# Substitutions in a minibinder against a DUF3870 protein

The target is a DUF3870 domain-containing protein from Actinomycetes.

Target sequence: MYGDDRIQQVLRNPRVVLVSGYARLPDSVASHSQYQRLGVVLAVDTADGRVVAADTTLLTELARDFFRALVEGESVTEDVAELVRRVQTRYAGQSGAALTTALRRCLETYVQLREGDQLPADPGVGQEARP

Starting binder sequence: SEEEQSVATFERLQKQFRENFRRQFANDDDLGGDGDFDSEEVRRFYDKMYAAFMRFFREVLRRRFS

Backbone model:
């Protein structure tokens, strides 16, 4: 866990939002159940639109860490197609389509929050008189 | 305090997580099936995602209070 400082950045930074995206896994990945979903979680610093932390419901720590390495530090507001292509290319297995879809939904959720003016404001907004 | 600021950030992120999960599952039949959002399979998946969400905070809280 090399993210101690990163986790504290998330907790201390009032502008961080958490967006998640979900996708259905293909039937070829499912073993015996109709439950086949993959989740992606991104913590995004809304000041610069960059991913400060990421996680997935992939089963292994190696797969989770690989995804983190591809997306942490990257922009969710600029060159989004390149970010998605990188994940799609680097994780080309049968779960890769679901991973890419879940990532796109994280990015769409972020855009929806921003367009709806639902991103966090500074902690002092609306509490005290402004200087 | 750092503890109060961390708790406030955690509560805000937790609320956003729940709202986003609910929104996507309510708006996509492929995720929720034929609208059965409360199925055991969806609840089990929510618990998995919540555990992943909690992983971000568990180590910080342990260090502050162990």
């Amino acid at each position: 866990m090399y993210g101690d400082d990163r986790i504290q950045q998330v907790l201390r930074n009032p502008r961080v939002v958490l967006v998640s995206g979900y996708a259905r896994l293909p039937d070829s990945v499912a073993s015996h159940s109709q439950y086949q979903r993959l989740g992606v979680v991104l913590a995004v610093d809304t000041a610069d639109g960059r991913v400060v932390a990421a996680d997935t419901t992939l089963l292994t720590e190696l797969a989770r860490d690989f995804f983190r390495a591809l997306v942490e530090g990257e922009s969710v507001t600029e060159d989004v197609a390149e970010l998605v292509r990188r994940v799609q290319t680097r994780y080309a297995g049968q779960s890769g389509a679901a991973l890419t879809t879940a990532l796109r939904r994280c990015l769409e959720t972020y855009v929806q929050l921003r367009e709806g003016d639902q991103l966090p404001a500074d902690p002092g907004v609306g509490q005290e008189a402004r200087p | 305090s750092e503890e109060e600021q961390s708790v406030a950030t955690f509560e805000r992120l937790q609320k956003q997580f729940r709202e986003n999960f609910r929104r996507q599952f309510a708006n996509d039949d492929d995720l929720g099936g034929d609208g059965d959002f409360d199925s055991e399979e969806v609840r089990r998946f929510y618990d998995k995602m919540y555990a992943a969400f909690m992983r971000f905070f568990r180590e910080v809280l342990r260090r502050r209070f162990s």

All structures and binding outcomes here are computer predictions, not measurements.

## Trial 1: R12L, L13F, K48E

The R12L, L13F and K48E substitutions leave predicted affinity about the same. In the binder's first helix, F13 adds contact with target L18, but L12 loses arginine's hydrogen bond to the target's P14 backbone. In the second helix, E48 gives up target T57. Gains and losses may cancel, and the starting sequence remains the working design.

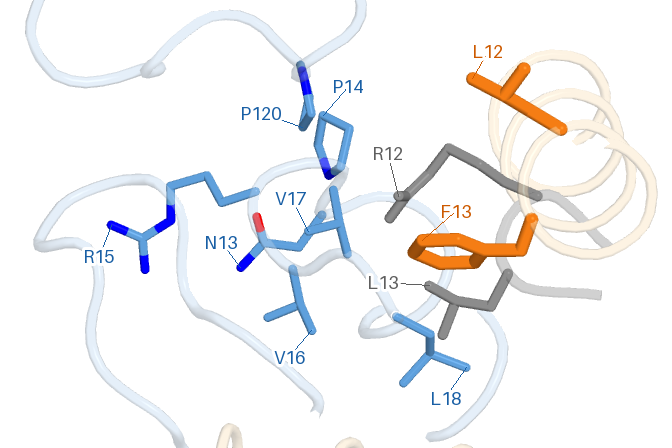
L13F and R12L beside target P14, V16, V17 and L18, with old side chains gray, new ones orange and target residues blue. Throughout, dashed lines are the polar contacts of just the one model drawn; the text follows the consensus of the predictions, so the two can differ.

## Trial 2: F57L, E59S

In the F57L/E59S variant, the binder's modelled hold is essentially unchanged. The smaller leucine loses contact with target L11, suggesting that this second-helix contact is dispensable. Neither residue at position 59 engages the target steadily. The pair is not kept.

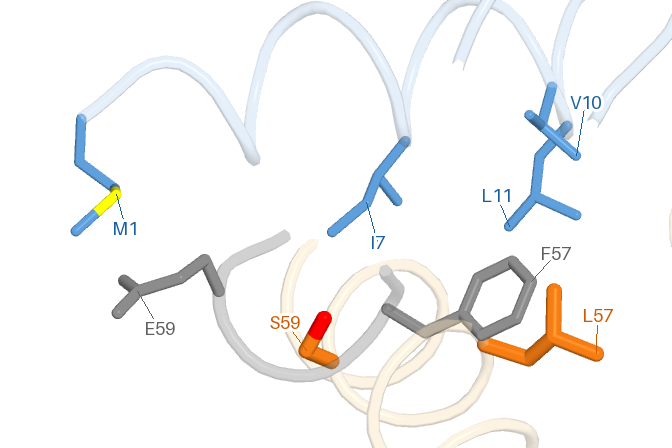
F57L and E59S near target I7, V10 and L11.

## Trial 3: A52V, E59R

The binder bearing A52V and E59R is predicted to outperform the working design. Valine's extra methyl groups rest against D55 on a target strand, which alanine only grazed. R59 brushes target D4 and reverses the charge at its position. Closer packing or better electrostatics could be responsible, and both substitutions are carried forward.

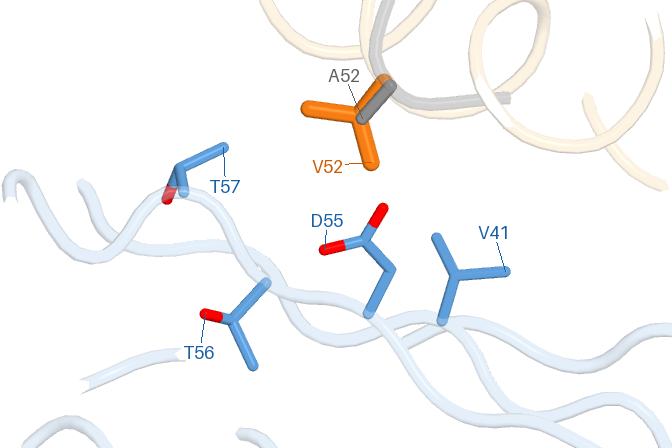
A52V beside target V41, D55, T56 and T57.

## Trial 4: S6F, R12V, G32Y

Together, S6F, R12V and G32Y compromise predicted affinity. Loop residue Y32 gains a backbone hydrogen bond to target R37, but V12 loses the bond to target P14. F6 still lies against target L11, while binder T9 loses its packing and hydrogen bond there, perhaps crowded by the new ring. The set is discarded.

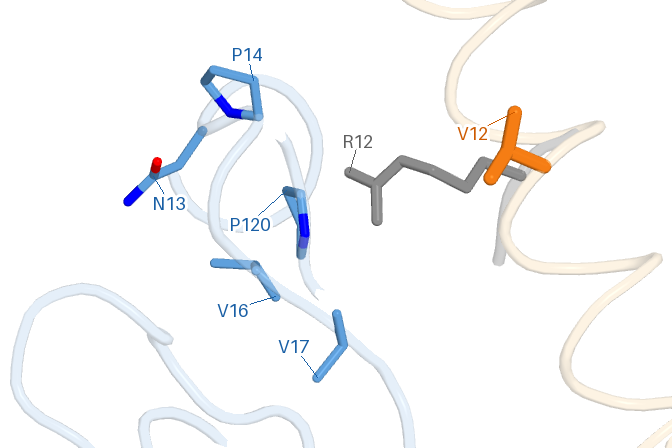
R12V near target N13, P14 and V16.

## Trial 5: L13Y, R23S

With L13Y and R23S, the computed hold is about as strong as before. Tyrosine trades packing against target V16 and L18 for a hydrogen bond to the V16 backbone, apparently an even exchange. S23 removes only glancing contacts with target T109 and Q112. The working design stands.

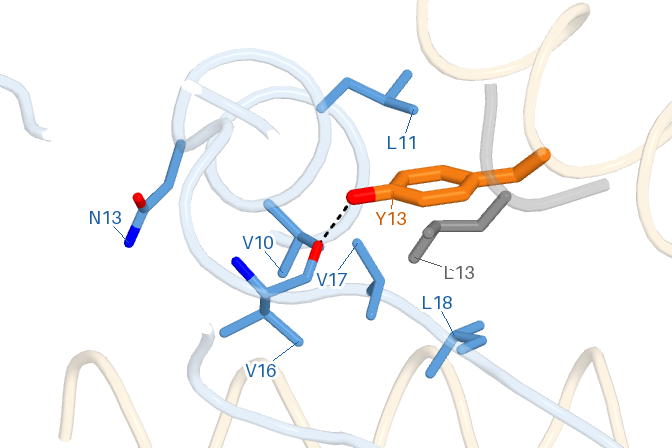
L13Y beside target V16, V17 and L18.

## Trial 6: R55I, F57T

The binder bearing R55I and F57T is predicted to perform like the working design. I55 forfeits a salt bridge to target D55 but also removes a positive charge near target R64 and R68, which may compensate. T57 keeps contact with target L11 and loses L18. Neither is adopted.

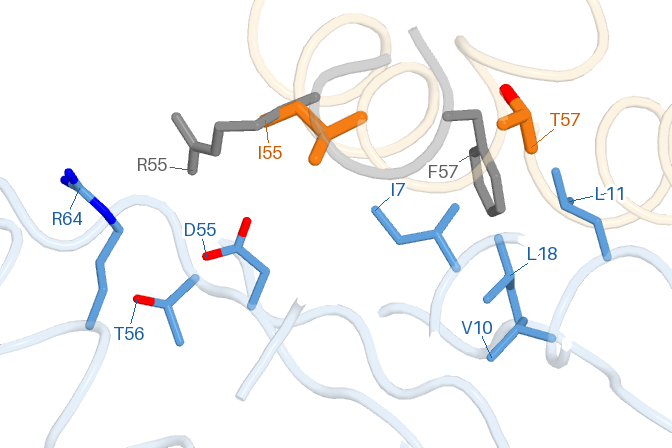
R55I and F57T with target L11, L18, D55 and R64.

## Trial 7: F56L

The F56L substitution boosts predicted affinity. Phenylalanine in the second helix lay against target V41, A53, A54 and D55. Leucine retains these and adds L18, L42 and A43, so a branched aliphatic chain seems to fit this largely nonpolar strand surface better than a flat ring. Nearby, binder R59 gains a salt bridge to target E72. Made alone, F56L earns the credit and is kept.

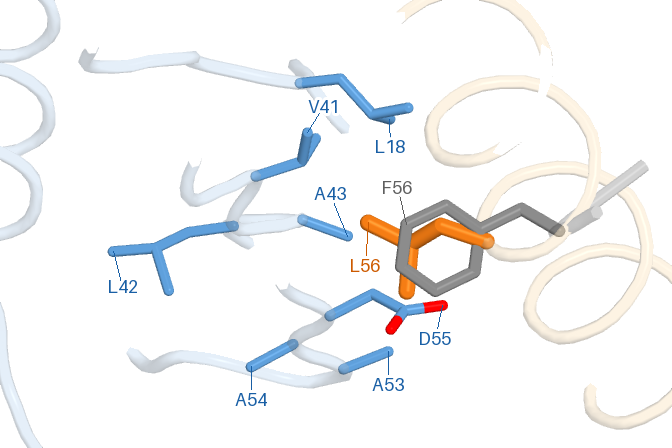
F56L among target L18, V41, A43, A53 and D55.

## Trial 8: E3Q, R12L, G32Q

In the E3Q/R12L/G32Q variant, the modelled hold is stronger. The local contacts do not explain why: Q3 has no steady partner, Q32 only grazes target R37, and L12 loses backbone partners P14 and V16 on the target. The binder shifts, however, bringing its F45 and K48 against target Y35, which may help. All three substitutions join the working design.

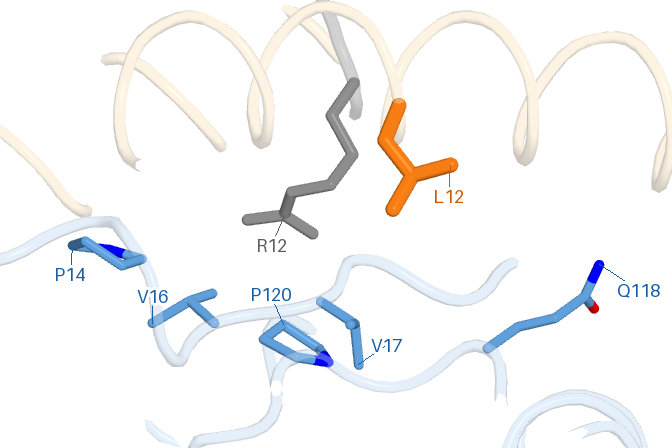
R12L near target P14, V16 and Q118.

## Trial 9: F25L, R55G

The binder bearing F25L and R55G roughly matches the working design in predicted binding. In the first helix, L25 loses the ring's contacts with target Y22 and R37. G55 sheds both the attraction to target D55 and the likely repulsion from R64. Neither original side chain appears essential, but both stay.

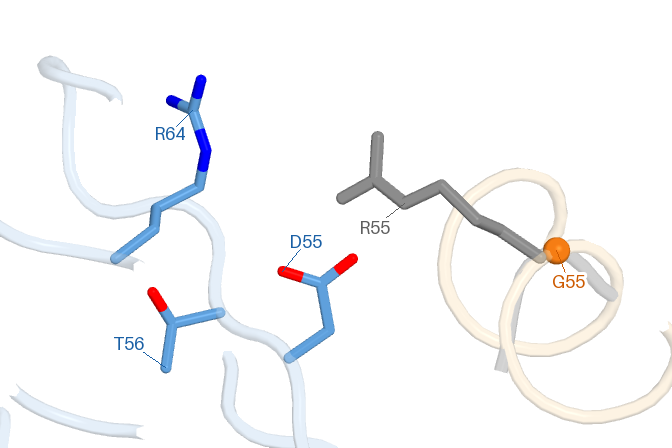
R55G beside target D55, T56 and R64.

## Trial 10: Q24N, F53E

The Q24N and F53E substitutions sharply reduce predicted affinity. One methylene shorter than glutamine, N24 loses hydrogen bonds to target T109 and the backbone of S20 and Y22. E53 leaves target L18 for V41, placing a carboxylate against a nonpolar side chain, probably at a desolvation cost. The binder also shifts. Either substitution could drive the loss, and both are dropped.

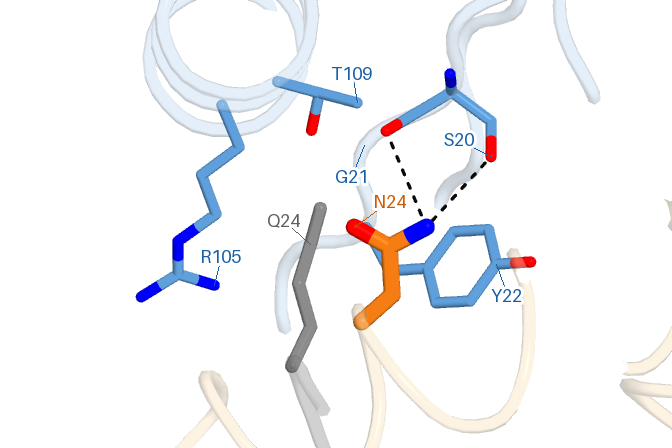
Q24N with target S20, Y22, R105 and T109.

## Trial 11: L13K, Q16R, F53N

In the L13K/Q16R/F53N variant, the expected hold is weaker. K13 leaves target V17 for L11 and hydrogen bonds to the N13 and V16 backbone, while R16 preserves glutamine's contacts. N53 still meets target L18, but with a small polar amide. Lost hydrophobic character at binder positions 13 and 53 is a plausible cause. None is retained.

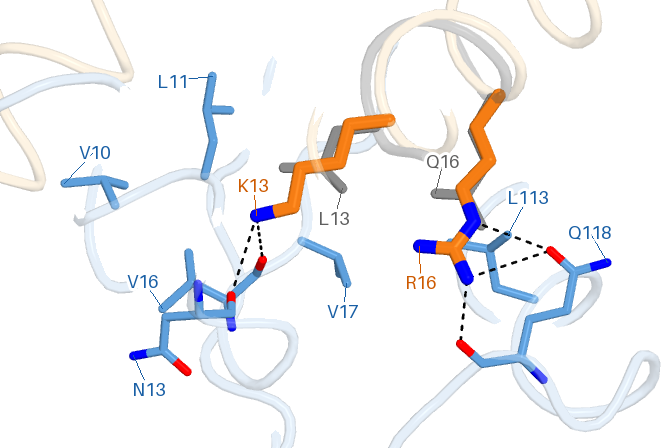
L13K and Q16R near target L11, N13, V16, L113 and Q118.

## Trial 12: T9L, N20Q

The binder bearing T9L and N20Q surpasses the working design in predicted binding. Q20 keeps asparagine's hydrogen bond to the target's S20 backbone and, though losing one to T109, adds bonds to the L18 backbone and S20 side chain and packs against V19. L9 merely skims target V16. Glutamine's longer reach along the strand is the likelier explanation, although the binder also shifts and neither substitution is tested alone. Both are carried forward.

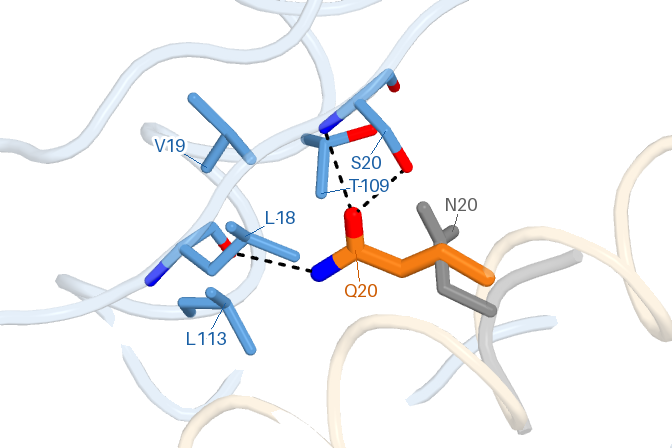
N20Q beside target L18, V19, S20 and T109, with the old binder superimposed on the new pose.

## Trial 13: Q20S, R23Q, A26S

Combining Q20S, R23Q and A26S severely compromises predicted affinity. Serine at binder position 20 still bonds to target S20 but no longer reaches L18, V19 or T109. Binder positions 23 and 26 had little or no contact to lose, which points to the shortened side chain at 20. The working design is unchanged.

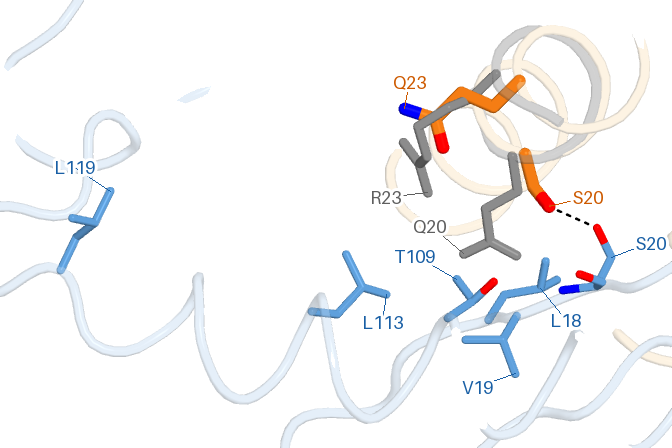
Q20S and R23Q with target L18, V19, S20 and T109.

## Trial 14: R23G, D30Q

In the R23G/D30Q variant, the computed hold stays much the same. Binder R23 only brushed target T109, and loop residue D30 only brushed target R24. Their replacements make no steady contact, consistent with both positions being peripheral. Neither is kept.

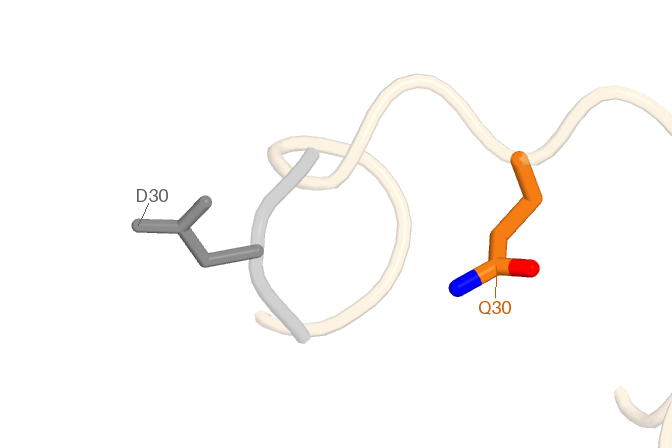
D30Q, with the old binder superimposed on the new pose and no target residue near enough to show.

## Trial 15: F45M, K48M

The binder bearing F45M and K48M is expected to bind much like the working design. In the second helix, flexible M45 preserves the ring's contacts with target Y22 and R37, and M48 gains Y35 and T57. Losses elsewhere, including binder V52 against target T57, may offset this. The pair is set aside.

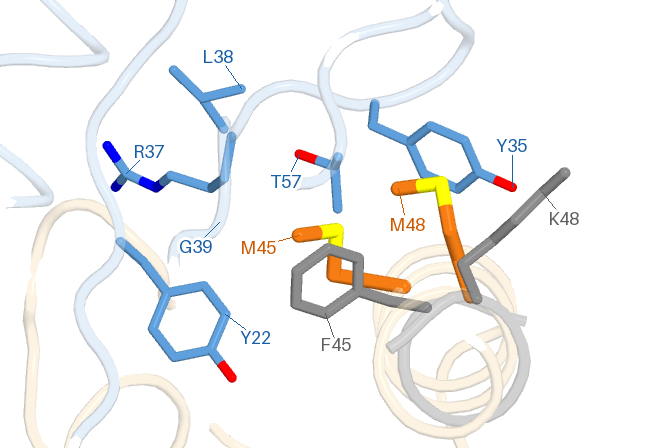
F45M and K48M beside target Y22, Y35, R37 and T57.

## Trial 16: R23Q, Q24R, R55A

The R23Q, Q24R and R55A substitutions largely spare predicted affinity. Binder R24 loses glutamine's bonds to the target's S20 and Y22 backbone but bonds to T109 and the R105 backbone, despite R105's like charge. These new partners may compensate. A55 gives up the salt bridge to target D55, and Q23 has no steady contact. None is adopted.

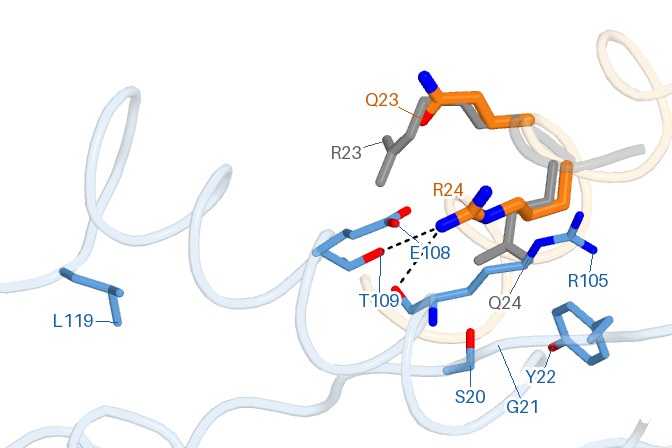
Q24R and R23Q near target S20, Y22, R105 and T109.

## The final design and what the target favors

The best design is that of trial 12, carrying E3Q, T9L, R12L, N20Q, G32Q, A52V, F56L and E59R. It is predicted to bind far better than the starting design, with a confidently modelled interface.

Final binder sequence: SEQEQSVALFELLQKQFREQFRRQFANDDDLQGDGDFDSEEVRRFYDKMYAVFMRLFRRVLRRRFS

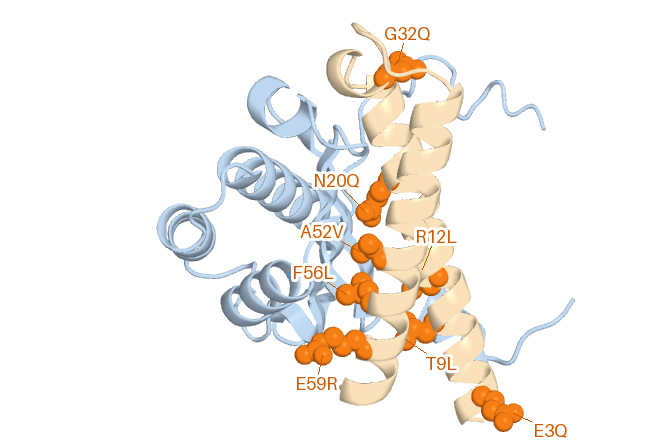
The final complex, with the target pale blue, the binder pale orange and side chains that differ from the start as orange spheres.

Along the binder's first helix, the predictions favor long polar side chains at positions 20 and 24, where glutamines hydrogen-bond to the target backbone at L18, S20 and Y22. Arginine appears tolerable at 24, but variants that shorten either residue, alongside other substitutions, fare far worse.

Around these bonds, the predictions favor nonpolar packing: binder L13, F17 and F53 against target L18, and binder F21, L31, F45 and M49 around target Y22. The clearest preference is leucine over phenylalanine at binder position 56, facing target V41 and A53, with valine at 52 a possible help. Polar or charged residues at binder position 53 are best avoided, though neither is tested alone.

Charge pairing appears less decisive. Binder R59 and R63 pair with target E72, but R55, whose salt bridge sits beside target arginines, can be replaced with little predicted effect.